Student: The target is a C-type lysozyme inhibitor domain-containing protein from Paracoccaceae.

Target sequence: MKPFALALALLAAPAAAETFPEAQTHTFICDGGAVLRIAFISRGPDGYAVVERDGVLIPMRQLPAASGVFYVDFDEQAGWRWRGRGDEGFLARLAPDTSAEEVVVLDGCVSTRR

Starting minibinder sequence: SRNFSPEVSLNEVIQELKLFKGIEVSEEELVEAYVEVVERYGSEEDRRLVEEYLSRGVVPADLEELAEVIRERRR

Co-folded model of the target and the binder:
């Protein structure tokens, strides 16, 4: 048999085997009456979200943040972000220019808990 | 002190200070504030890890402590 060793690629698997995925959905009402629906999905340290806005789904992955929760669009060019703290949050987008400044699009979003 | 904080990129902390505290900082000023936060509030292990975290471009940030230190340094 060949030197193709199945060597010990073992460390990645145990973390996945030890955690069960969790999911929850929230409806947010934002300033001006806009509605966002967000599905949050997590498995251990890995977090994801899908933001629905006006019939469009925006898949996002969680990144570390100093305050609250922070989700960024998988599509880096679209640049959407969700920032939440407690049952509040806002939807933002990266500015298209070189500043990469985050611009709030929907503010004052509050979860209805349903 | 909080020694189990998420490892947050320097650029993200800069954005959060602007968004949540109205504070615009350079990377240099943020690094100086982070070192002082760790000196004031960090464990001995936190102090030993400062250079390692900065070499990866991250900080285990507490936004309130950073804002406090930045405001004090400016005044």

Tutor: Every structure and every change in binding discussed here is a computed prediction, with no laboratory measurement behind it.

Student: What does the binder edit Gln15Ile do?

Tutor: Gln15, in the binder's first helix, only grazes target Ala100 and Glu102. With isoleucine the modelled interface deteriorates, so the starting design remains the baseline. The candidate has no reliable placement on the target, leaving no contacts to explain why.

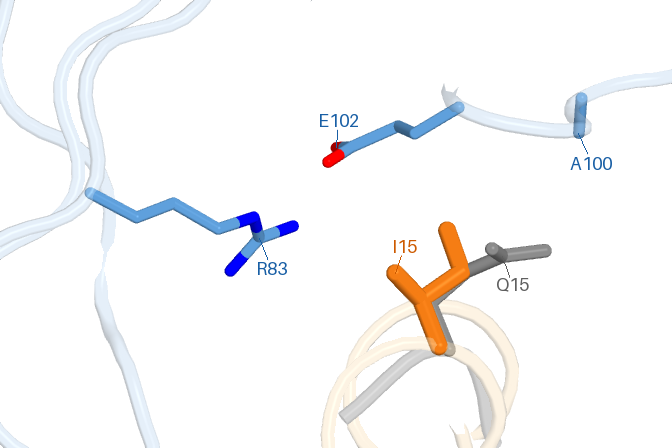
Gln15Ile beside target Arg83, Ala100 and Glu102, with the old side chain gray, the new one orange and target residues blue. In every panel, a dashed line is a polar contact in that particular model; the text follows the consensus of the predictions, so the two can differ.

Student: And Glu12Asp, in the same helix?

Tutor: Glu12 rests against target Phe70 and forms a salt bridge with target Arg83. The modelled interface deteriorates, and the pose is uncertain. Aspartate keeps the charge but is one carbon shorter, which may matter in this setting.

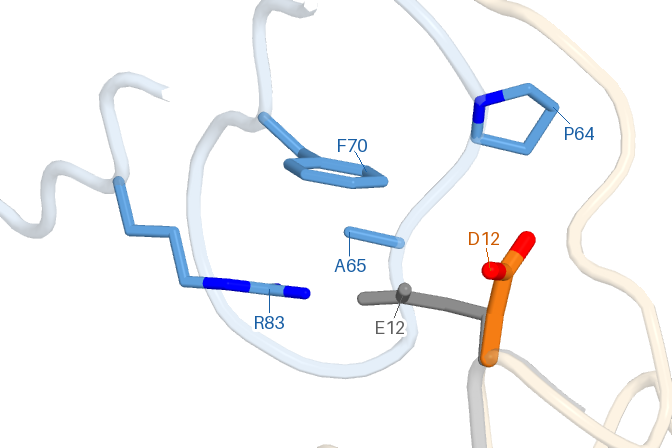
Glu12Asp overlaid on the baseline pose, near target Pro64, Ala65, Phe70 and Arg83.

Student: What about Glu16Leu/Lys18Asn/Ala61Val?

Tutor: In helix 1, Glu16 lies against target Ala65 and Ala66, hydrogen-bonds to the target backbone at Ala66 and Ser67, and pairs with target Arg83. Binder Lys18 pairs with target Glu101, while Ala61, in a binder loop, brushes target Ala66. Together the edits make the modelled interface deteriorate, with no dependable pose. Leucine cannot make glutamate's hydrogen bonds, though any of the edits could be responsible.

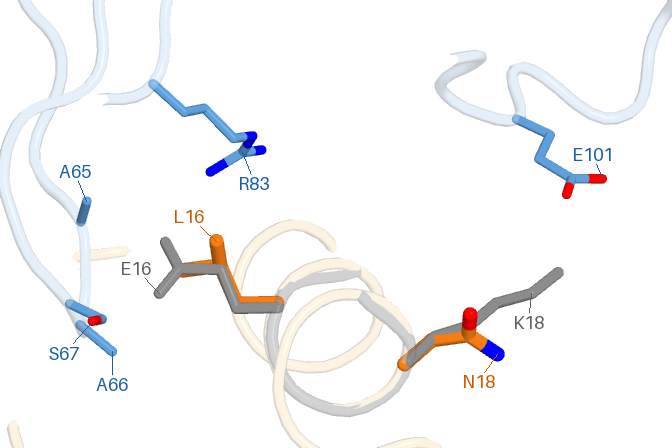
Glu16Leu/Lys18Asn overlaid on the baseline pose, with target Ala65, Ala66, Ser67, Arg83 and Glu101.

Student: How does Glu12Tyr/Glu16Leu/Phe20Tyr fare?

Tutor: Both glutamates pair with target Arg83, and Phe20, also in helix 1, contacts target Ser67 and Phe90. The modelled interface deteriorates. The new contacts are uncertain, but removing both acidic partners of that arginine is a plausible cost.

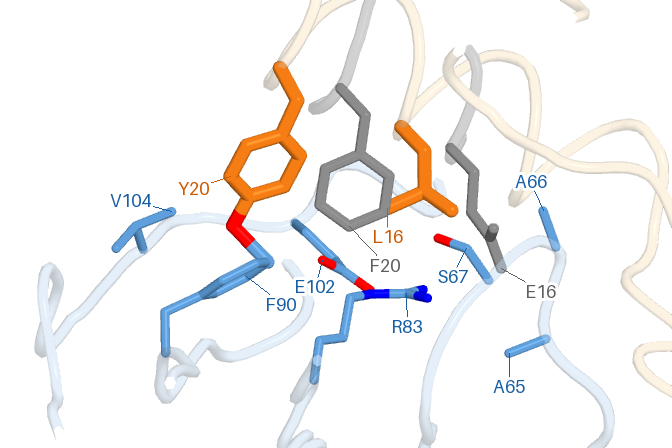
Glu16Leu/Phe20Tyr with target residues including Ala66, Ser67, Arg83 and Phe90.

Student: What happens with Leu19Phe alone?

Tutor: Leu19, in helix 1, leans on target Arg83 and Glu102. The modelled interface deteriorates, and the binder finds no convincing position. The larger ring may be hard to accommodate among the starting neighbours.

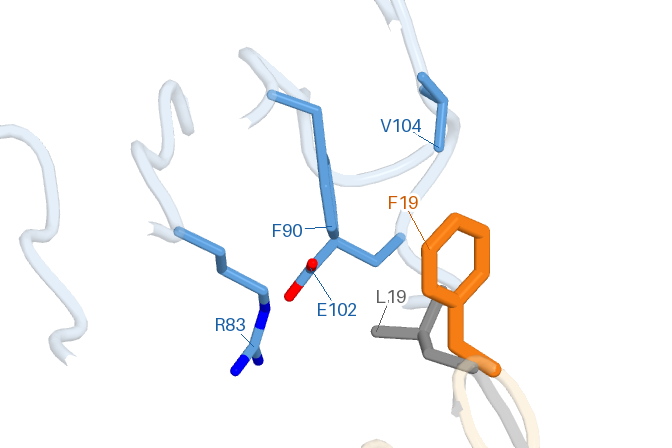
Leu19Phe overlaid on the baseline pose, among target Arg83, Phe90, Glu102 and Val104.

Student: And Val8Phe/Glu16Gln/Leu19Asp?

Tutor: Val8, in the loop before helix 1, touches target Pro64 and Ala65. Glu16 holds that same target loop, and Leu19 meets target Arg83 and Glu102. Here the modelled interface deteriorates, without a trustworthy pose. Aspartate might be repelled by target Glu102, but its effect cannot be separated from the others.

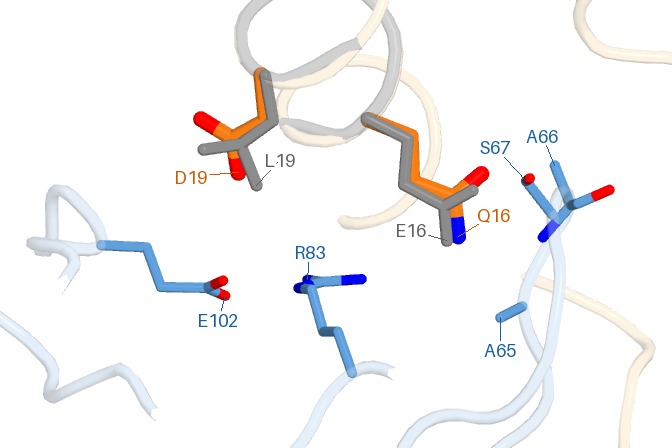
Glu16Gln/Leu19Asp overlaid on the baseline pose, with target Ala65, Ala66, Ser67, Arg83 and Glu102.

Student: What comes of Val8Ala/Lys18Ala/Ala61Leu?

Tutor: Val8 covers target Pro64 and Ala65, Lys18 pairs with target Glu101, and Ala61 skims target Ala66. The modelled interface deteriorates. Placement is unclear, though the two alanines would presumably give up nonpolar contact and a charge pair.

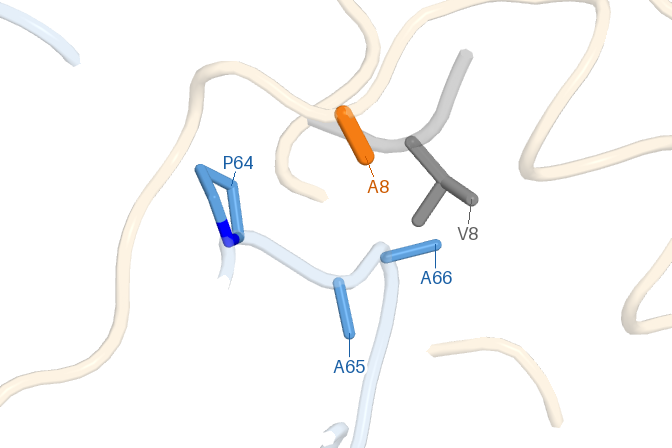
Val8Ala beside target Pro64, Ala65 and Ala66.

Student: Does Ala61Ser by itself change anything?

Tutor: Ala61 has only that glancing contact with target Ala66. With serine the modelled interface deteriorates and the pose is unresolved. So faint a contact does not explain the result, and the baseline is still the starting design.

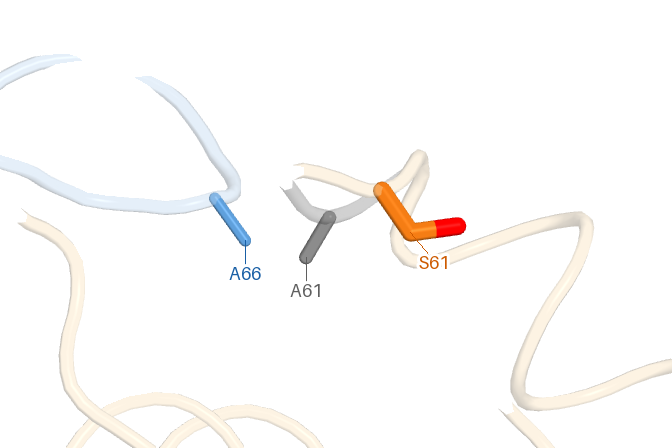
Ala61Ser overlaid on the baseline pose, next to target Ala66.

Student: What about Ser9Pro/Glu12Asp/Leu19Phe?

Tutor: Ser9, in the loop before helix 1, has no consistent target contact. Glu12 meets target Phe70 and Arg83, and Leu19 meets target Arg83 and Glu102. The modelled interface improves, and this candidate becomes the baseline.

Asp12 keeps the contact with target Phe70 and the salt bridge to Arg83, Phe19 settles against target Phe90, and Pro9 still has no steady partner. Elsewhere, binder Gln15 gains contact with target Arg83, binder Phe20 trades target Ser67 for Arg85, and binder Lys21 comes near the like charge of that Arg85. Binder Glu16 loses its salt bridge.

Two of these edits are unfavourable alone, so context matters. Proline may stiffen the approach to the helix, or the other two may suit each other; nothing isolates the cause.

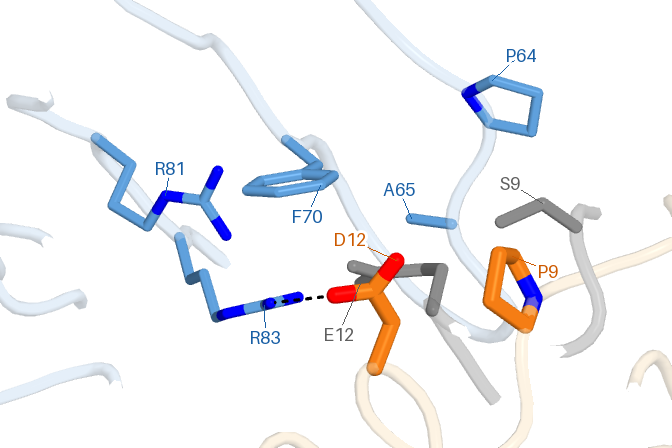
Ser9Pro/Glu12Asp with target Pro64, Ala65, Phe70, Arg81 and Arg83.

Student: From that baseline, what does Val8Thr/Phe19Tyr/Phe20Tyr do?

Tutor: Val8 lies along target Pro64, Ala65 and Ala66. Phe19 touches target Phe90, and Phe20 spreads over target Arg83, Gly84, Arg85 and Phe90. The modelled interface deteriorates sharply, with no reliable pose. Each edit puts a hydroxyl on a nonpolar side chain, and burying these without partners is probably costly.

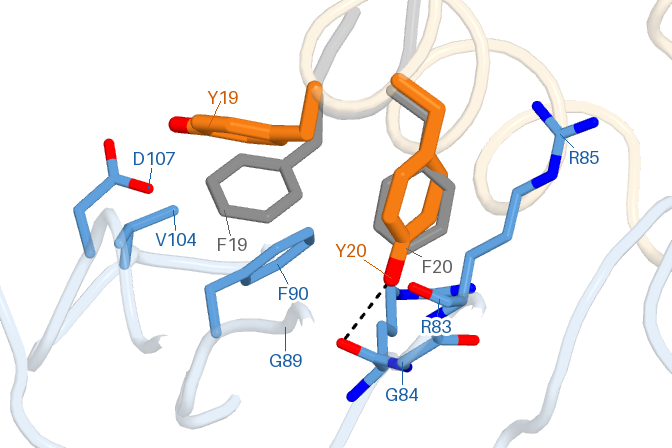
Phe19Tyr/Phe20Tyr with target residues including Arg83, Gly84, Arg85, Phe90 and Val104.

Student: And Gln15Ile on this baseline?

Tutor: Gln15 now sits against target Arg83 and Glu102. The modelled interface improves, and the edit is carried forward. Isoleucine touches the same two residues, perhaps fitting the carbon stretches of their side chains better. The same edit is unfavourable in the starting design, which suggests that it pays only once this position lies snugly against the target.

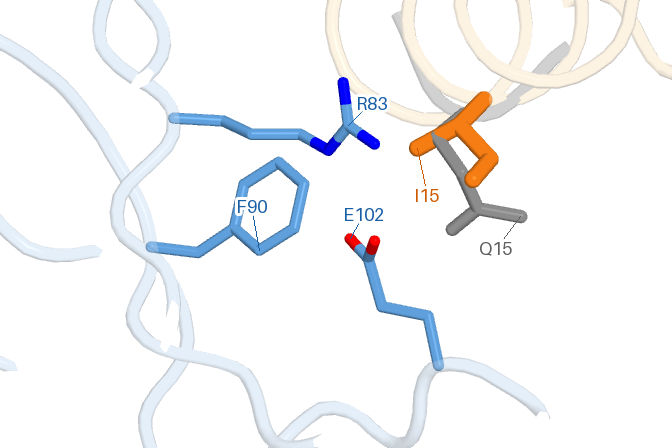
Gln15Ile beside target Arg83, Phe90 and Glu102.

Student: What does Leu63His do?

Tutor: Leu63, in the binder's fourth helix, rests on target Ala66 and Ser67. The modelled interface deteriorates greatly. No pose is dependable, but a more polar, rigid ring probably fits this target loop less well than leucine.

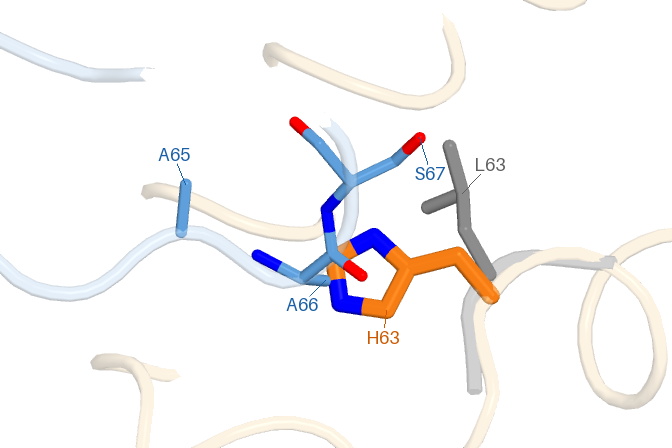
Leu63His overlaid on the baseline pose, by target Ala65, Ala66 and Ser67.

Student: How about Pro6Phe/Ile15Glu/Glu64Tyr?

Tutor: Pro6, in a binder loop, grazes target Pro64 and Ala65. Ile15 contacts target Arg83 and Glu102, and the binder's Glu64, in helix 4, forms a salt bridge with target Arg85. The modelled interface deteriorates severely, leaving placement uncertain. Removing that bridge and setting an acid beside target Glu102 could both contribute.

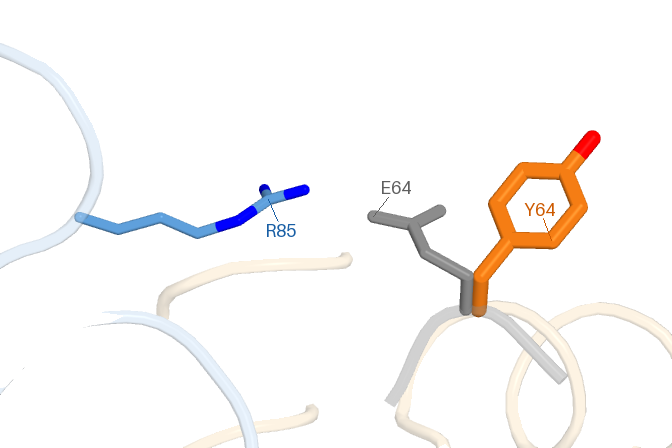
Glu64Tyr overlaid on the baseline pose, with target Arg85.

Student: What follows from Asp12Asn?

Tutor: Asp12 makes a salt bridge with target Arg83. The modelled interface deteriorates by a wide margin. Asn12 still hydrogen-bonds to that arginine and touches target Phe70. Since the two side chains are nearly the same size, the negative charge appears to be what matters.

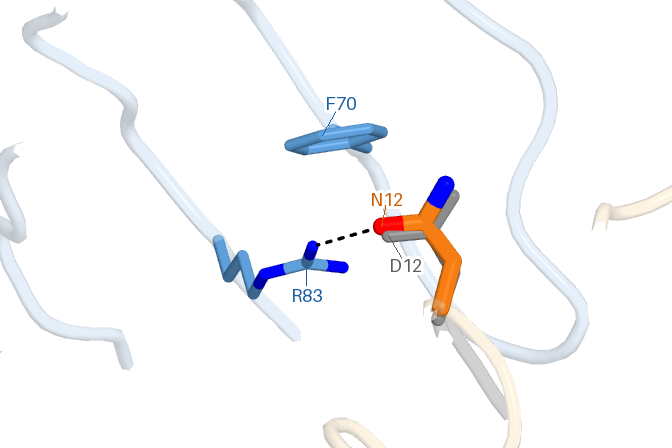
Asp12Asn with target Phe70 and Arg83.

Student: And Lys21Met?

Tutor: Lys21, in helix 1, holds its positive charge close to target Arg85. With methionine the modelled interface improves, and the edit joins the baseline. Met21 hardly touches the arginine, so the gain more likely comes from relieving repulsion than from new packing.

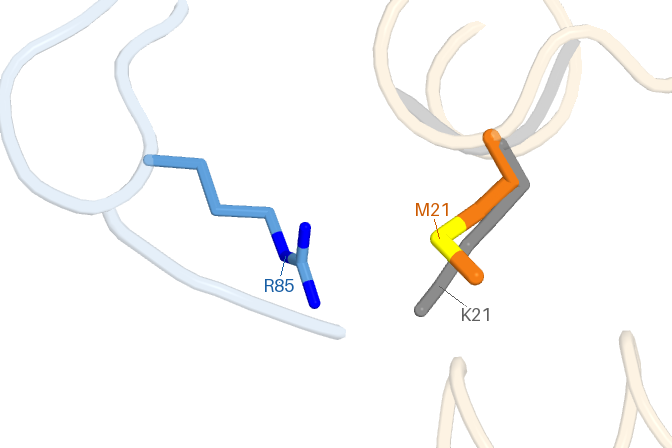
Lys21Met beside target Arg85.

Student: What does Asn3Arg/Val13Leu/Ile15Phe give?

Tutor: Asn3, in a binder loop, has no regular target contact. In helix 1, Val13 brushes target Ala66, and Ile15 lies against target Arg83 and Glu102. The modelled interface deteriorates steeply. Arg3 and Leu13 engage no more than their predecessors, while Phe15 keeps target Glu102 but loses Arg83, against which binder Asp12 now packs. The ring may fit poorly, although the other edits could share the blame.

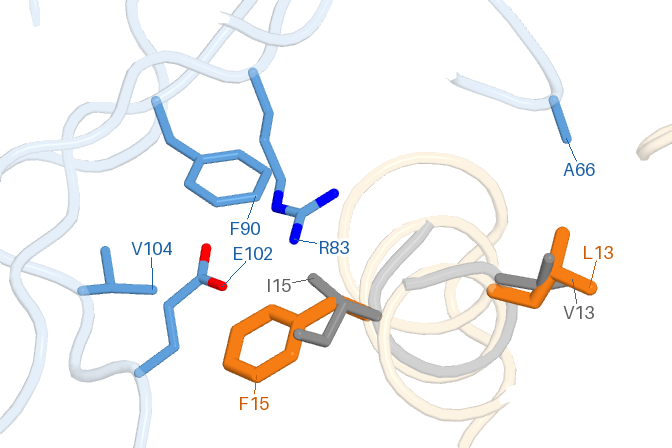
Val13Leu/Ile15Phe with target Ala66, Arg83, Phe90, Glu102 and Val104.

Student: What happens with Leu63Tyr?

Tutor: Leu63 covers target Ala66 and Ser67. The modelled interface deteriorates heavily. Tyr63 keeps target Ser67 and reaches target Arg85, even hydrogen-bonding to it, but leaves Ala66. Taken with histidine, this suggests that leucine's fit against the loop is worth more than an added polar contact.

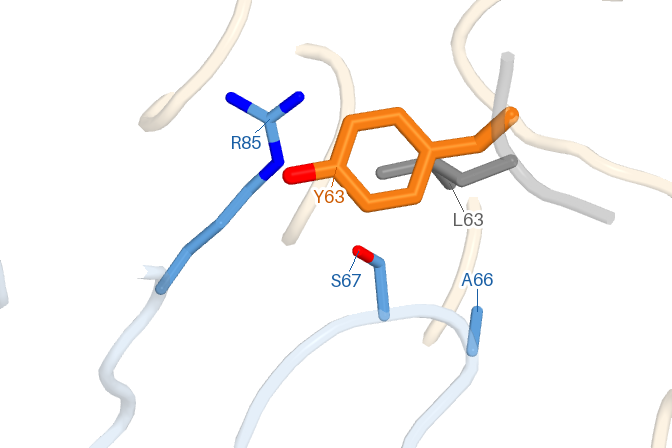
Leu63Tyr with target Ala66, Ser67 and Arg85.

Student: And Phe19Leu?

Tutor: Phe19 contacts target Phe90 and Val104. The modelled interface is essentially unchanged, and the baseline keeps phenylalanine. Leu19 loses target Val104 but still meets Phe90, so an aromatic ring seems unnecessary in this setting.

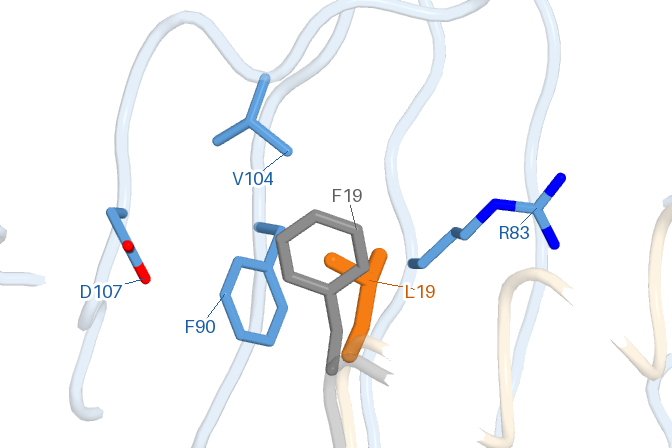
Phe19Leu among target Arg83, Phe90, Val104 and Asp107.

Student: Which design comes out best overall?

Tutor: The one carrying Ser9Pro/Glu12Asp/Gln15Ile/Leu19Phe/Lys21Met. Its modelled interface improves greatly on the start and is predicted with confidence.

Final sequence: SRNFSPEVPLNDVIIELKFFMGIEVSEEELVEAYVEVVERYGSEEDRRLVEEYLSRGVVPADLEELAEVIRERRR

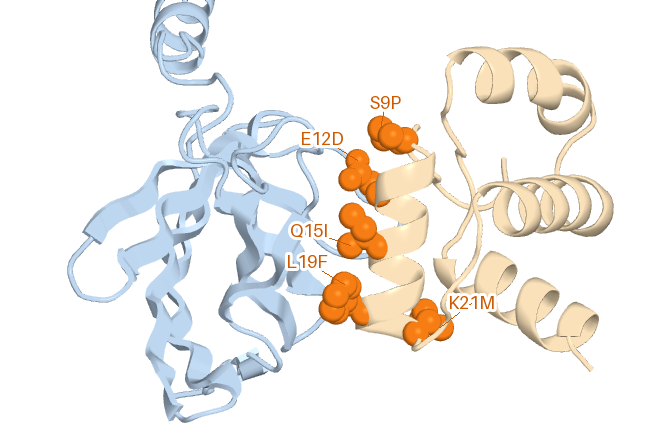
The whole final complex, with the target pale blue, the binder pale orange and side chains that differ from the start as orange spheres.

Student: So what does this target want from a binder?

Tutor: The predictions favor nonpolar side chains laid across the target's strands, with acids placed to meet its arginines. Binder Asp12 pairs with target Arg83, where a neutral amide is a poor substitute, and binder Glu64 pairs with target Arg85. Binder Ile15 lies on target Arg83 and Glu102, phenylalanine or leucine at binder position 19 meets target Phe90, and binder Phe20 covers target Arg83 through Arg85 and Phe90.

Along the target loop from Pro64 to Ser67, they favor aliphatic packing from binder Val8 and Leu63, with binder Glu16 hydrogen-bonding to the backbone. The case for binder positions 8, 16, 20 and 64 is less firm, since none is edited alone.

They disfavor a positive charge at binder position 21, near target Arg85, and histidine or tyrosine at 63. More tentatively, they disfavor hydroxyls on the nonpolar contacts and an acid or a large ring at 15. These preferences depend on the surrounding residues, so an edit predicted to weaken one design can help another.